Editing a minibinder against an Oscillospiraceae ANTAR domain-containing protein

The binder covers a surface where loops meet short stretches of helix and strand, mixing exposed leucines and aromatic rings with charged side chains and open backbone. This surface belongs to an ANTAR domain-containing protein from Oscillospiraceae, and the sequence used here may be a single domain of it.

Target sequence: METVVVAFEGEKNGRRLKELLESSGTAACLLCRTADQVKRLVRQQRLTAVVCGYKFPDGTAEELAGELPGFCTVLLLAPRGLLELVPERPGLLRLPAPAGRRELLAAVEELLRLGEEAGALLPPRRSREEREVVERAKERLMARNGMTEEEAHRALRRRSMDCRIPLADAARMLLDGERPAP

Starting minibinder, 91 residues: MSRRERRRERLVEVALRLFKALARYLAGKPDPEAQRARAELEEFERFLRRGSDRRRHRIADRLLDAAEDLIFSGDDDIEAARKIVEAAKEI

This is the structural model for those sequences.
Amino acid sequence: METVVVAFEGEKNGRRLKELLESSGTAACLLCRTADQVKRLVRQQRLTAVVCGYKFPDGTAEELAGELPGFCTVLLLAPRGLLELVPERPGLLRLPAPAGRRELLAAVEELLRLGEEAGALLPPRRSREEREVVERAKERLMARNGMTEEEAHRALRRRSMDCRIPLADAARMLLDGERPAP
Amino acid sequence: MSRRERRRERLVEVALRLFKALARYLAGKPDPEAQRARAELEEFERFLRRGSDRRRHRIADRLLDAAEDLIFSGDDDIEAARKIVEAAKEI
Repeated sequence: METVVVAFEGEKNGRRLKELLESSGTAACLLCRTADQVKRLVRQQRLTAVVCGYKFPDGTAEELAGELPGFCTVLLLAPRGLLELVPERPGLLRLPAPAGRRELLAAVEELLRLGEEAGALLPPRRSREEREVVERAKERLMARNGMTEEEAHRALRRRSMDCRIPLADAARMLLDGERPAP
Repeated sequence: MSRRERRRERLVEVALRLFKALARYLAGKPDPEAQRARAELEEFERFLRRGSDRRRHRIADRLLDAAEDLIFSGDDDIEAARKIVEAAKEI
């Protein structure tokens, strides 16, 4: 059973989500109430998945997502109007609230699948090299195809999923094999 | 500008956008309670654009707390908007 960090400034929401995820057998949960706590746990235990609200005493979900390691994905649970202000970015999934139980569990399962992919080929010292390869592939997509960074990342993740290969390998294939299409 | 000050300004901006979204949603509802809530949200939006930075941040923080507390509440959108307005009035 995989572990997810559950981080809300309000203790009640965190405990409610923990109960839901653990009672359903979806994930084991570690509770946090600050962004610093999340960052420490993710780094110490190399956790790949965070579910959180928007604000913390020491930051926002946007700032947190940008400060976490690249192997960690954040699922932001917030009202739809708030999510309109939070652009899509690599490593940040969004779920509008209120969400039904089924929709919430499905979103967490997707979060865990992405984390499993990121962790499967995460050799400790090679992760830096893999990040560089992914960044180079994103830069090429942005330069040649006019994509935003978020669009480029999504394209790479889609290829990774379609070919059932790690994200870094999808990036390597793009950089090595991209040619003018017929 | 410091990191803490930037966060405060971001929270005020987010709260203003949340009020606008809720007010727009309520504008399409014929219920008199919904229209009253819409008017109160619009009044608080104007209030949030005034005042000291400390006061505006405190109001935005309370409103975002109220919105977060409603994520799992099961309330419909009109009830949720009304509860957010009531939290703001306590300031």

All structures and binding effects here are computed, with a model's score for the interface standing in for measurement.

At the start, the binder's first helix runs past target Tyr54, Lys55, Leu82 and Leu85, while its third helix and the following loop reach from target Lys55 across to Phe8, Asn13 and Leu17. Every edit is in the binder. Each variant is made from and compared with the parent sequence, meaning the best design up to that point.

The variant with R10E and V14A is inferior by the score. In the parent's first helix, Arg10 forms a salt bridge with target Glu62, and Val14 rests against target Tyr54 and Leu82. Reversing the charge could create repulsion, and alanine offers less nonpolar surface. The model cannot place this variant reliably, however, so neither explanation can be checked.

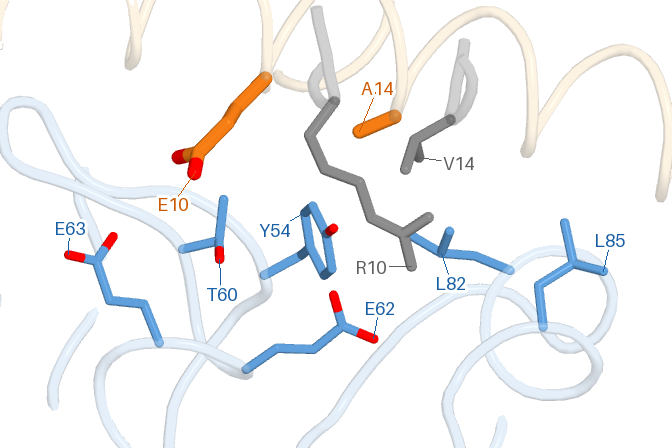
R10E and V14A, with old side chains in gray, new ones in orange, and target residues including Tyr54, Glu62 and Leu82 in blue. Dashes in these pictures mark polar contacts in a single prediction; the discussion ignores those that don't recur across predictions.

R17L with F72T makes the design less likely to bind, by the model. Binder Arg17, in the first helix, lies against target Leu85. Binder Phe72, in the loop after the third helix, contacts target Asn13, Arg16, Leu17 and Leu104. Threonine is probably too small and polar to replace that ring, but no dependable bound structure emerges and the two edits cannot be separated.

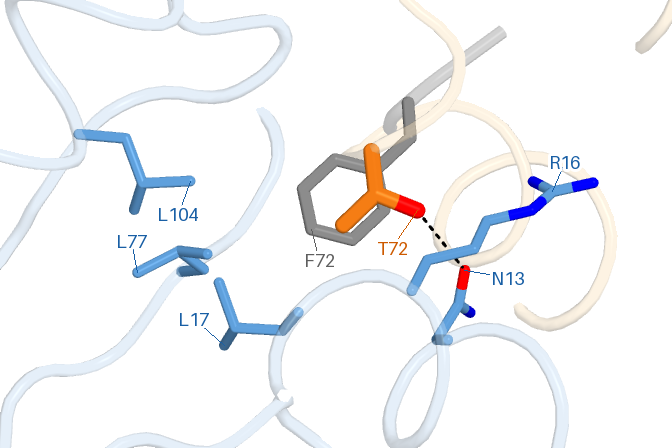
F72T beside target Asn13, Arg16, Leu17, Leu77 and Leu104.

Pairing A67E with S73Y gives an inferior score. Binder Ala67, in the third helix, sits against target Pro79, whereas the loop residue Ser73 has no consistent partner. A charged glutamate may fit poorly where a methyl group meets a proline ring, although the variant's placement is too uncertain to confirm this.

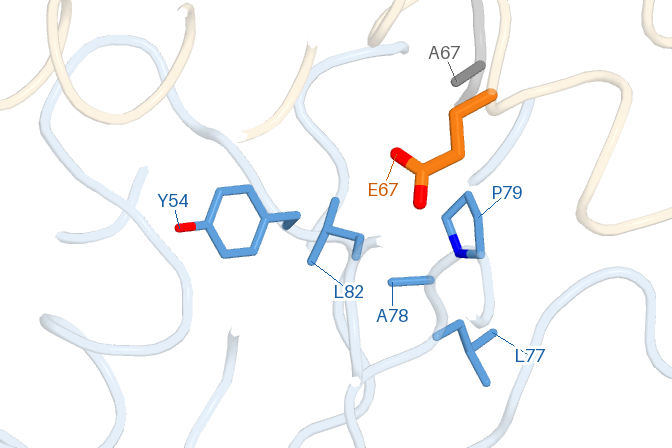
A67E near target Tyr54, Leu77, Pro79 and Leu82.

R7M and E13I, both in the first helix, leave the score about level. Binder Arg7 hydrogen-bonds to the backbone of target Pro57 and lies along Asp58 and Gly59. Methionine gives up that bond but still covers target Pro57 and Gly59, which may compensate. Binder position 13 makes no lasting contact as either glutamate or isoleucine. The starting design remains the parent sequence.

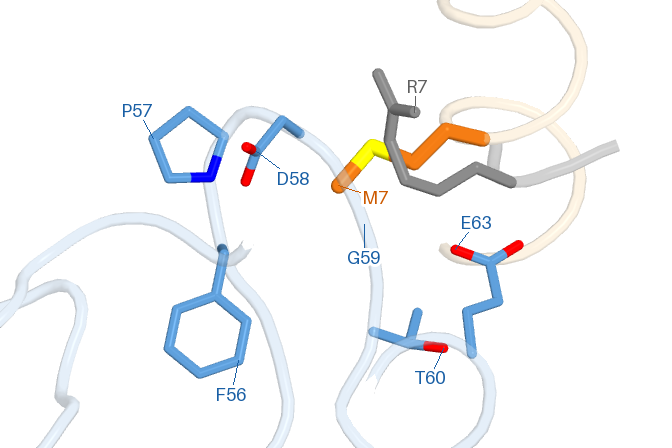
R7M along the target loop from Phe56 to Thr60.

With R7Y and V14A, the variant is superior by the score. Binder Tyr7 lies against target Pro57 and Gly59 and hydrogen-bonds to the backbone of Phe56, replacing arginine's bond to Pro57. A ring with a polar tip plausibly suits a loop that offers both a proline and exposed backbone. Binder Ala14 keeps target Tyr54 but loses Leu82, which binder Leu64 now contacts, and binder Arg10 gains a salt bridge with target Glu63. Alanine is evidently acceptable at position 14 in this setting, which casts suspicion on R10E in the earlier pairing. Both edits enter the parent sequence.

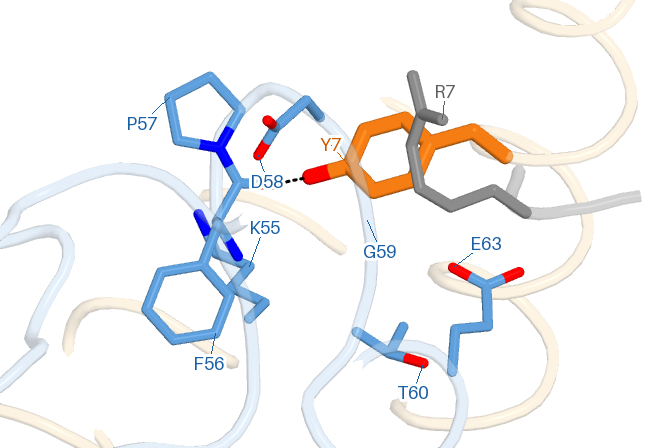
R7Y with target Phe56, Pro57, Gly59 and their neighbours.

E13K together with D65N is more likely to bind, by the model. Binder Asp65, in the third helix, forms a salt bridge with target Lys55 but also sits near the negative charge of target Glu9. Asparagine holds Lys55 through a hydrogen bond and presumably relieves the repulsion. Binder Lys13 only grazes target Leu85, though its change of charge could also contribute. Both edits are carried forward.

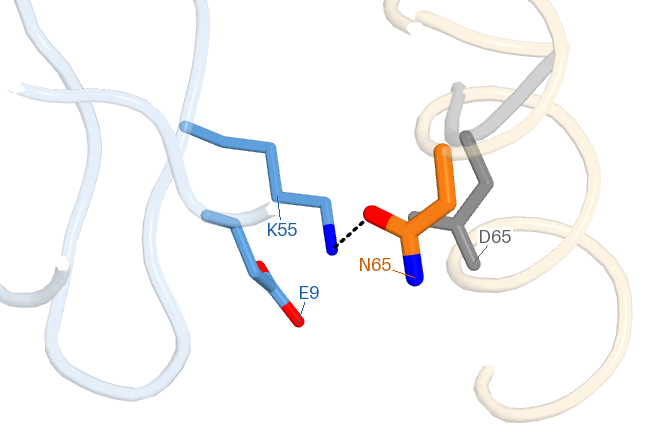
D65N with target Glu9 and Lys55.

The score ranks R17T with F72M as inferior to the parent sequence. Binder Arg17 now has a salt bridge with target Glu84, which threonine loses while keeping contact with Leu85. At binder position 72, methionine retains target Arg16 and Leu17 and reaches Leu104, but gives up Phe8, Asn13 and Leu77. Either loss could account for the result.

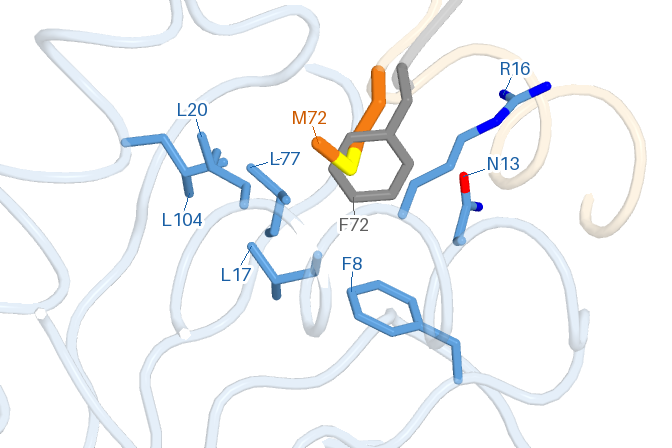
F72M among target Phe8, Asn13, Arg16, Leu17, Leu77 and Leu104.

E68N plus F72Y is far less likely to bind, by the model. Binder Glu68, in the third helix, rests against target Phe8 and hydrogen-bonds to Asn13 and the backbone of Glu9 and Gly10. The shorter asparagine has only a bond from its own backbone to target Asn13. Binder Tyr72 contacts target Leu104 but loses all of phenylalanine's partners. The likely reading is that position 68 needs glutamate's reach and charge, that the ring's site disfavors a hydroxyl, or both.

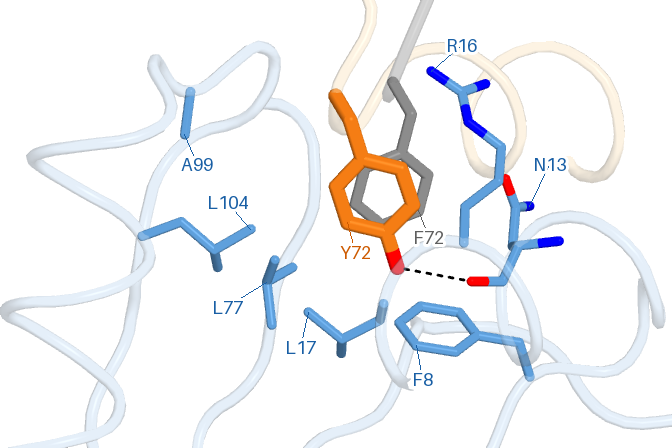
F72Y with target Phe8, Asn13, Arg16, Leu17, Leu77 and Leu104.

Combining R17N and A80R produces a superior score. Binder Asn17 trades the salt bridge with target Glu84 for hydrogen bonds to Glu84 and the backbone of Gly81, and stays against Leu85. The short amide seems to supply polar contacts that threonine does not. In the fourth helix, binder Arg80 reaches target Pro98, where alanine has no stable contact. Binder Ile71 also gains target Asn13 and Pro79, although some hydrogen bonding to Asn13 is lost. Either edit may drive the gain, and both join the parent sequence.

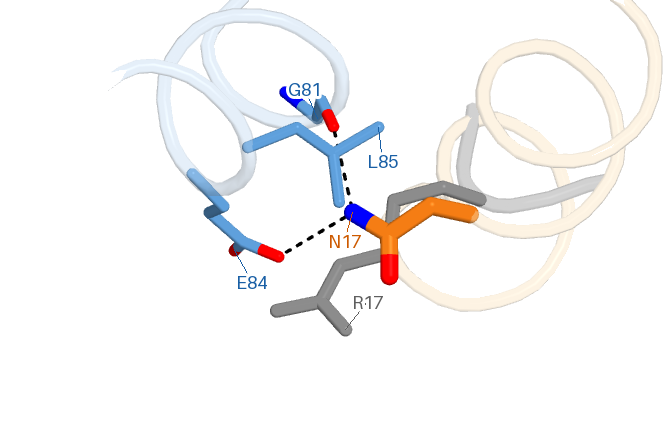
R17N facing target Gly81, Glu84 and Leu85.

L64I and I71V, in the third helix, leave the design about as likely to bind, by the model. Either side chain at binder position 64 contacts target Lys55 and Leu82. Binder Val71 keeps target Leu77 and Ala97 but loses Phe8, Asn13 and Pro79, while binder Glu68 shifts from target Phe8 toward Gly53 and Tyr54. The retained contacts may be the important ones, or the shift may offset the losses. Neither edit is kept.

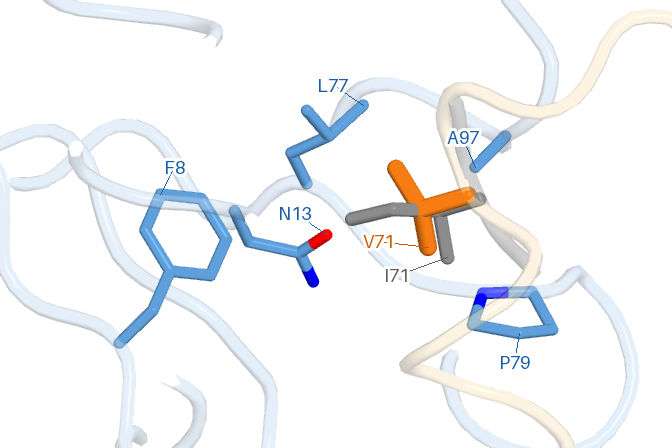
I71V near target Phe8, Asn13, Leu77, Pro79 and Ala97.

The K13M and F72D variant is far inferior by the score. Binder Met13, like lysine, only brushes target Leu85. Binder Asp72 leaves the site formed by target Asn13, Arg16, Leu17 and Leu77 and makes a backbone-to-backbone hydrogen bond with Ala99, while binder Leu70 moves onto target Phe8 and Leu77. This rearrangement suggests that the largely nonpolar site does not accept a small charged group.

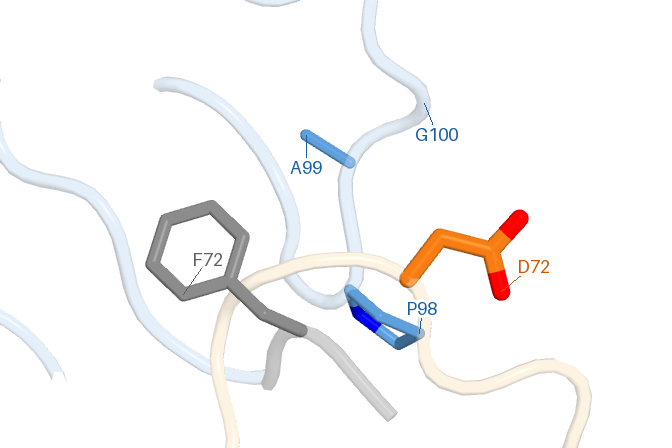
F72D near target Pro98, Ala99 and Gly100, with the old binder overlaid on the new pose.

F72M with R80K is, by the model, much less likely to bind. Binder Met72 contacts target Arg16 and Leu17 but loses Asn13 and Leu77, and its neighbour Ile71 loses target Phe8 and Asn13. Binder Lys80 hardly reaches target Pro98. Both methionine variants fall behind, which hints that a flexible chain cannot replace the flat ring, though each carries a second edit that also sheds contact.

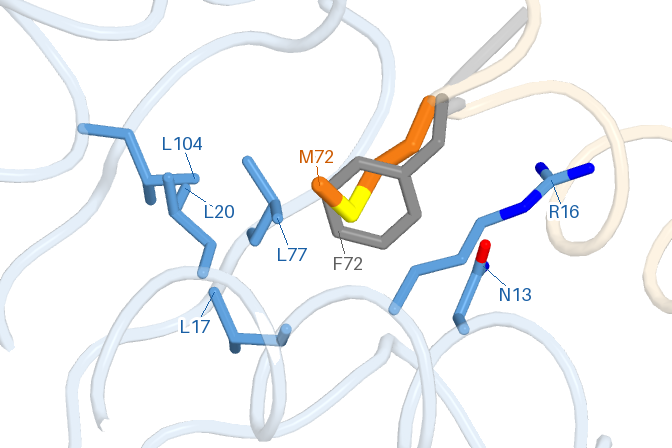
F72M beside target Asn13, Arg16, Leu17 and Leu77.

L11I and A37V together are superior by the score. Binder Ile11, in the first helix, lies against target Lys55 just as leucine does, and position 37, in the second helix, has no regular target contact before or after. Binder Leu18 loses target Leu82, and the backbone of binder Phe72 loses its bond to target Arg16. The contacts do not explain the improvement. Both edits pass into the parent sequence.

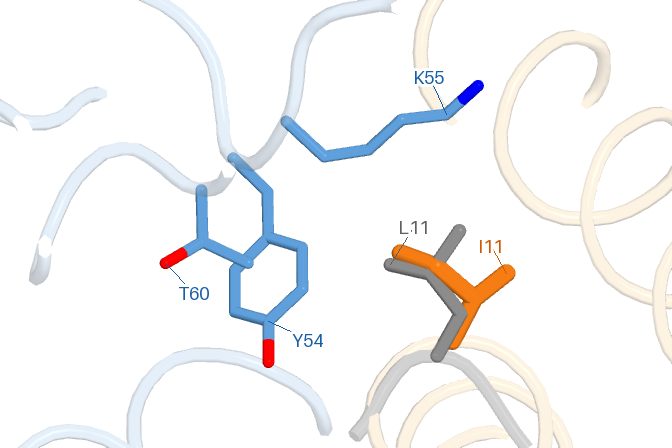
L11I next to target Tyr54, Lys55 and Thr60.

With D61E and F72V, the score is far inferior. In the third helix, binder Glu61 behaves like the aspartate, bridging to target Lys55 while remaining near Glu9. Binder Val72, however, makes only glancing contact with target Asn13, Arg16 and Leu77 and loses Leu17. The contacts point to F72V, suggesting that this site needs size as well as nonpolar character.

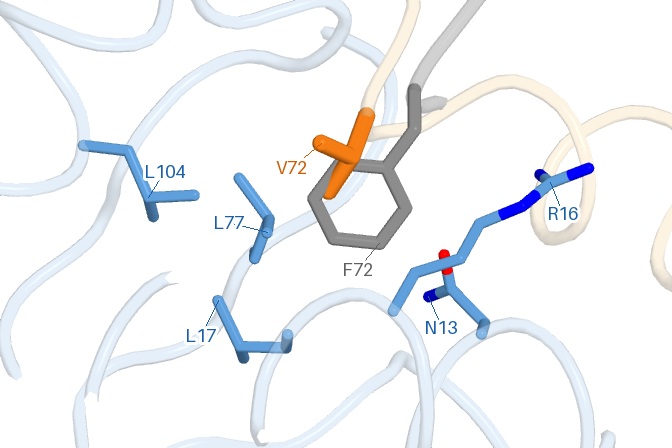
F72V with target Asn13, Arg16, Leu17, Leu77 and Leu104.

A21V and E68H make binding far less likely, by the model. In the first helix, binder Val21 meets target Gly81 more fully than alanine does. Binder His68 turns away from target Phe8 and the Gly10 backbone toward Tyr54 and Pro79. Binder Arg24 also loses its salt bridge with target Glu84, and binder Phe72 loses target Leu77. Histidine, like asparagine, seems unable to hold the target loop as a carboxylate does, but the bulkier valine may share responsibility.

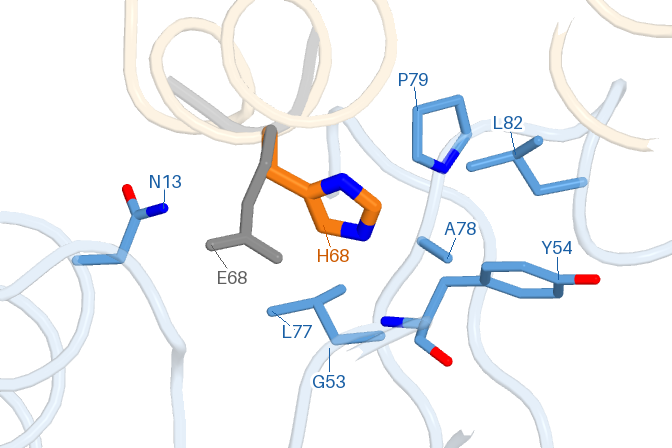
E68H near target Asn13, Gly53, Tyr54 and Pro79.

The variant with A21S and D31S is comparable to the parent sequence by the score. Binder Ser21 skims target Gly81 and Glu84 much as alanine does, adding a faint contact with the target's Arg80. Binder position 31, in a loop, has no settled target partner in either form. Small changes at or beyond the rim appear to matter little here, and the parent is retained.

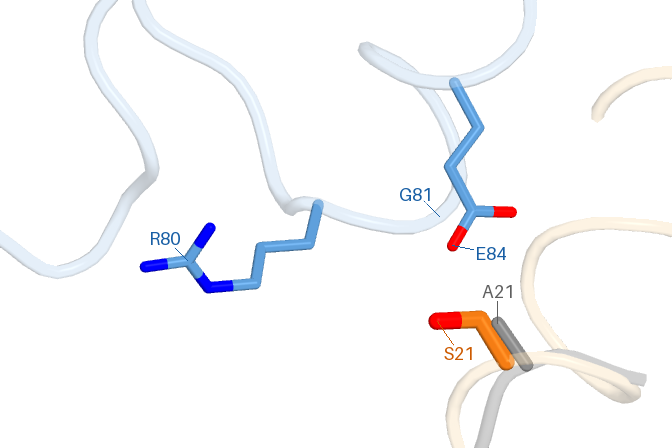
A21S facing target Arg80, Gly81 and Glu84.

L70H with K89L is inferior by the score. Neither binder position, in the third and fourth helices respectively, consistently touches the target before or after editing. Binder Tyr7 loses contact with target Thr60, but the interface offers no clear explanation, and an effect on the binder's own fold is only a possibility.

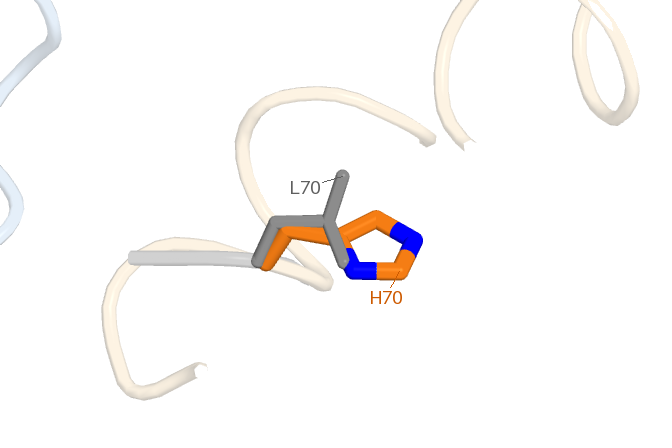
L70H, with no target residue near enough to be drawn.

A21V paired with L64G is far less likely to bind, by the model. Binder Leu64 fits against target Tyr54, Lys55 and Leu82, whereas glycine keeps only a trace of contact with Lys55. Binder Glu68 and Ile71 both lose target Phe8, as might happen if glycine leaves a gap and loosens the third helix. Binder Val21 again meets target Gly81, and the salt bridge from binder Arg24 to target Glu84 again disappears, so A21V may carry its own cost.

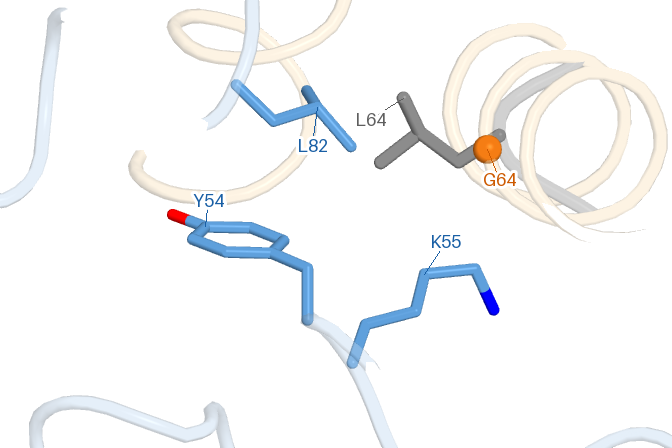
L64G with target Tyr54, Lys55 and Leu82.

The best design overall is the parent sequence established by L11I and A37V. It carries R7Y, L11I, E13K, V14A, R17N, A37V, D65N and A80R. It is far superior to the starting design by the score, and its interface is predicted with confidence.

Final sequence: MSRRERYRERIVKAALNLFKALARYLAGKPDPEAQRVRAELEEFERFLRRGSDRRRHRIADRLLNAAEDLIFSGDDDIERARKIVEAAKEI

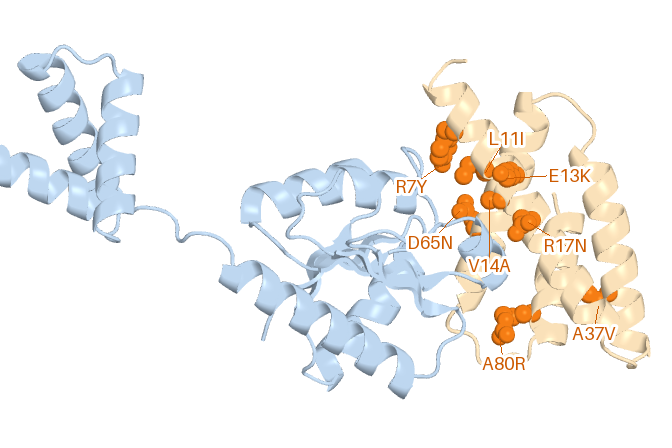
The whole final complex, with the target in pale blue, the binder in pale orange, and side chains that differ from the start as orange spheres.

Because the edits come in pairs, preferences at single positions are inferences. The predictions most consistently favor phenylalanine at binder position 72, against target Asn13, Arg16, Leu17 and Leu77. In the binder's third helix they favor glutamate at 68, reaching the backbone of target Gly10, and branched nonpolar side chains at 64 and 71, where the isoleucine and valine pairing is tolerated. Around target Lys55, the favored binder has isoleucine at 11, an acid at 61 and a neutral amide at 65, which limits negative charge near target Glu9.

Along the binder's first helix, the predictions favor tyrosine at 7 for the target's Phe56 loop, arginine at 10 and 24 for target Glu63 and Glu84, and asparagine at 17 for target Gly81 and Glu84, with small residues sufficient at 14 and 21. Arginine at binder position 80 extends the interface to target Pro98. The predictions disfavor designs that put a smaller, more flexible or more polar residue at binder position 72, swap glutamate at 68 for asparagine or histidine, introduce an acid at 10 or 67, enlarge 21 to valine, or remove the side chain at 64.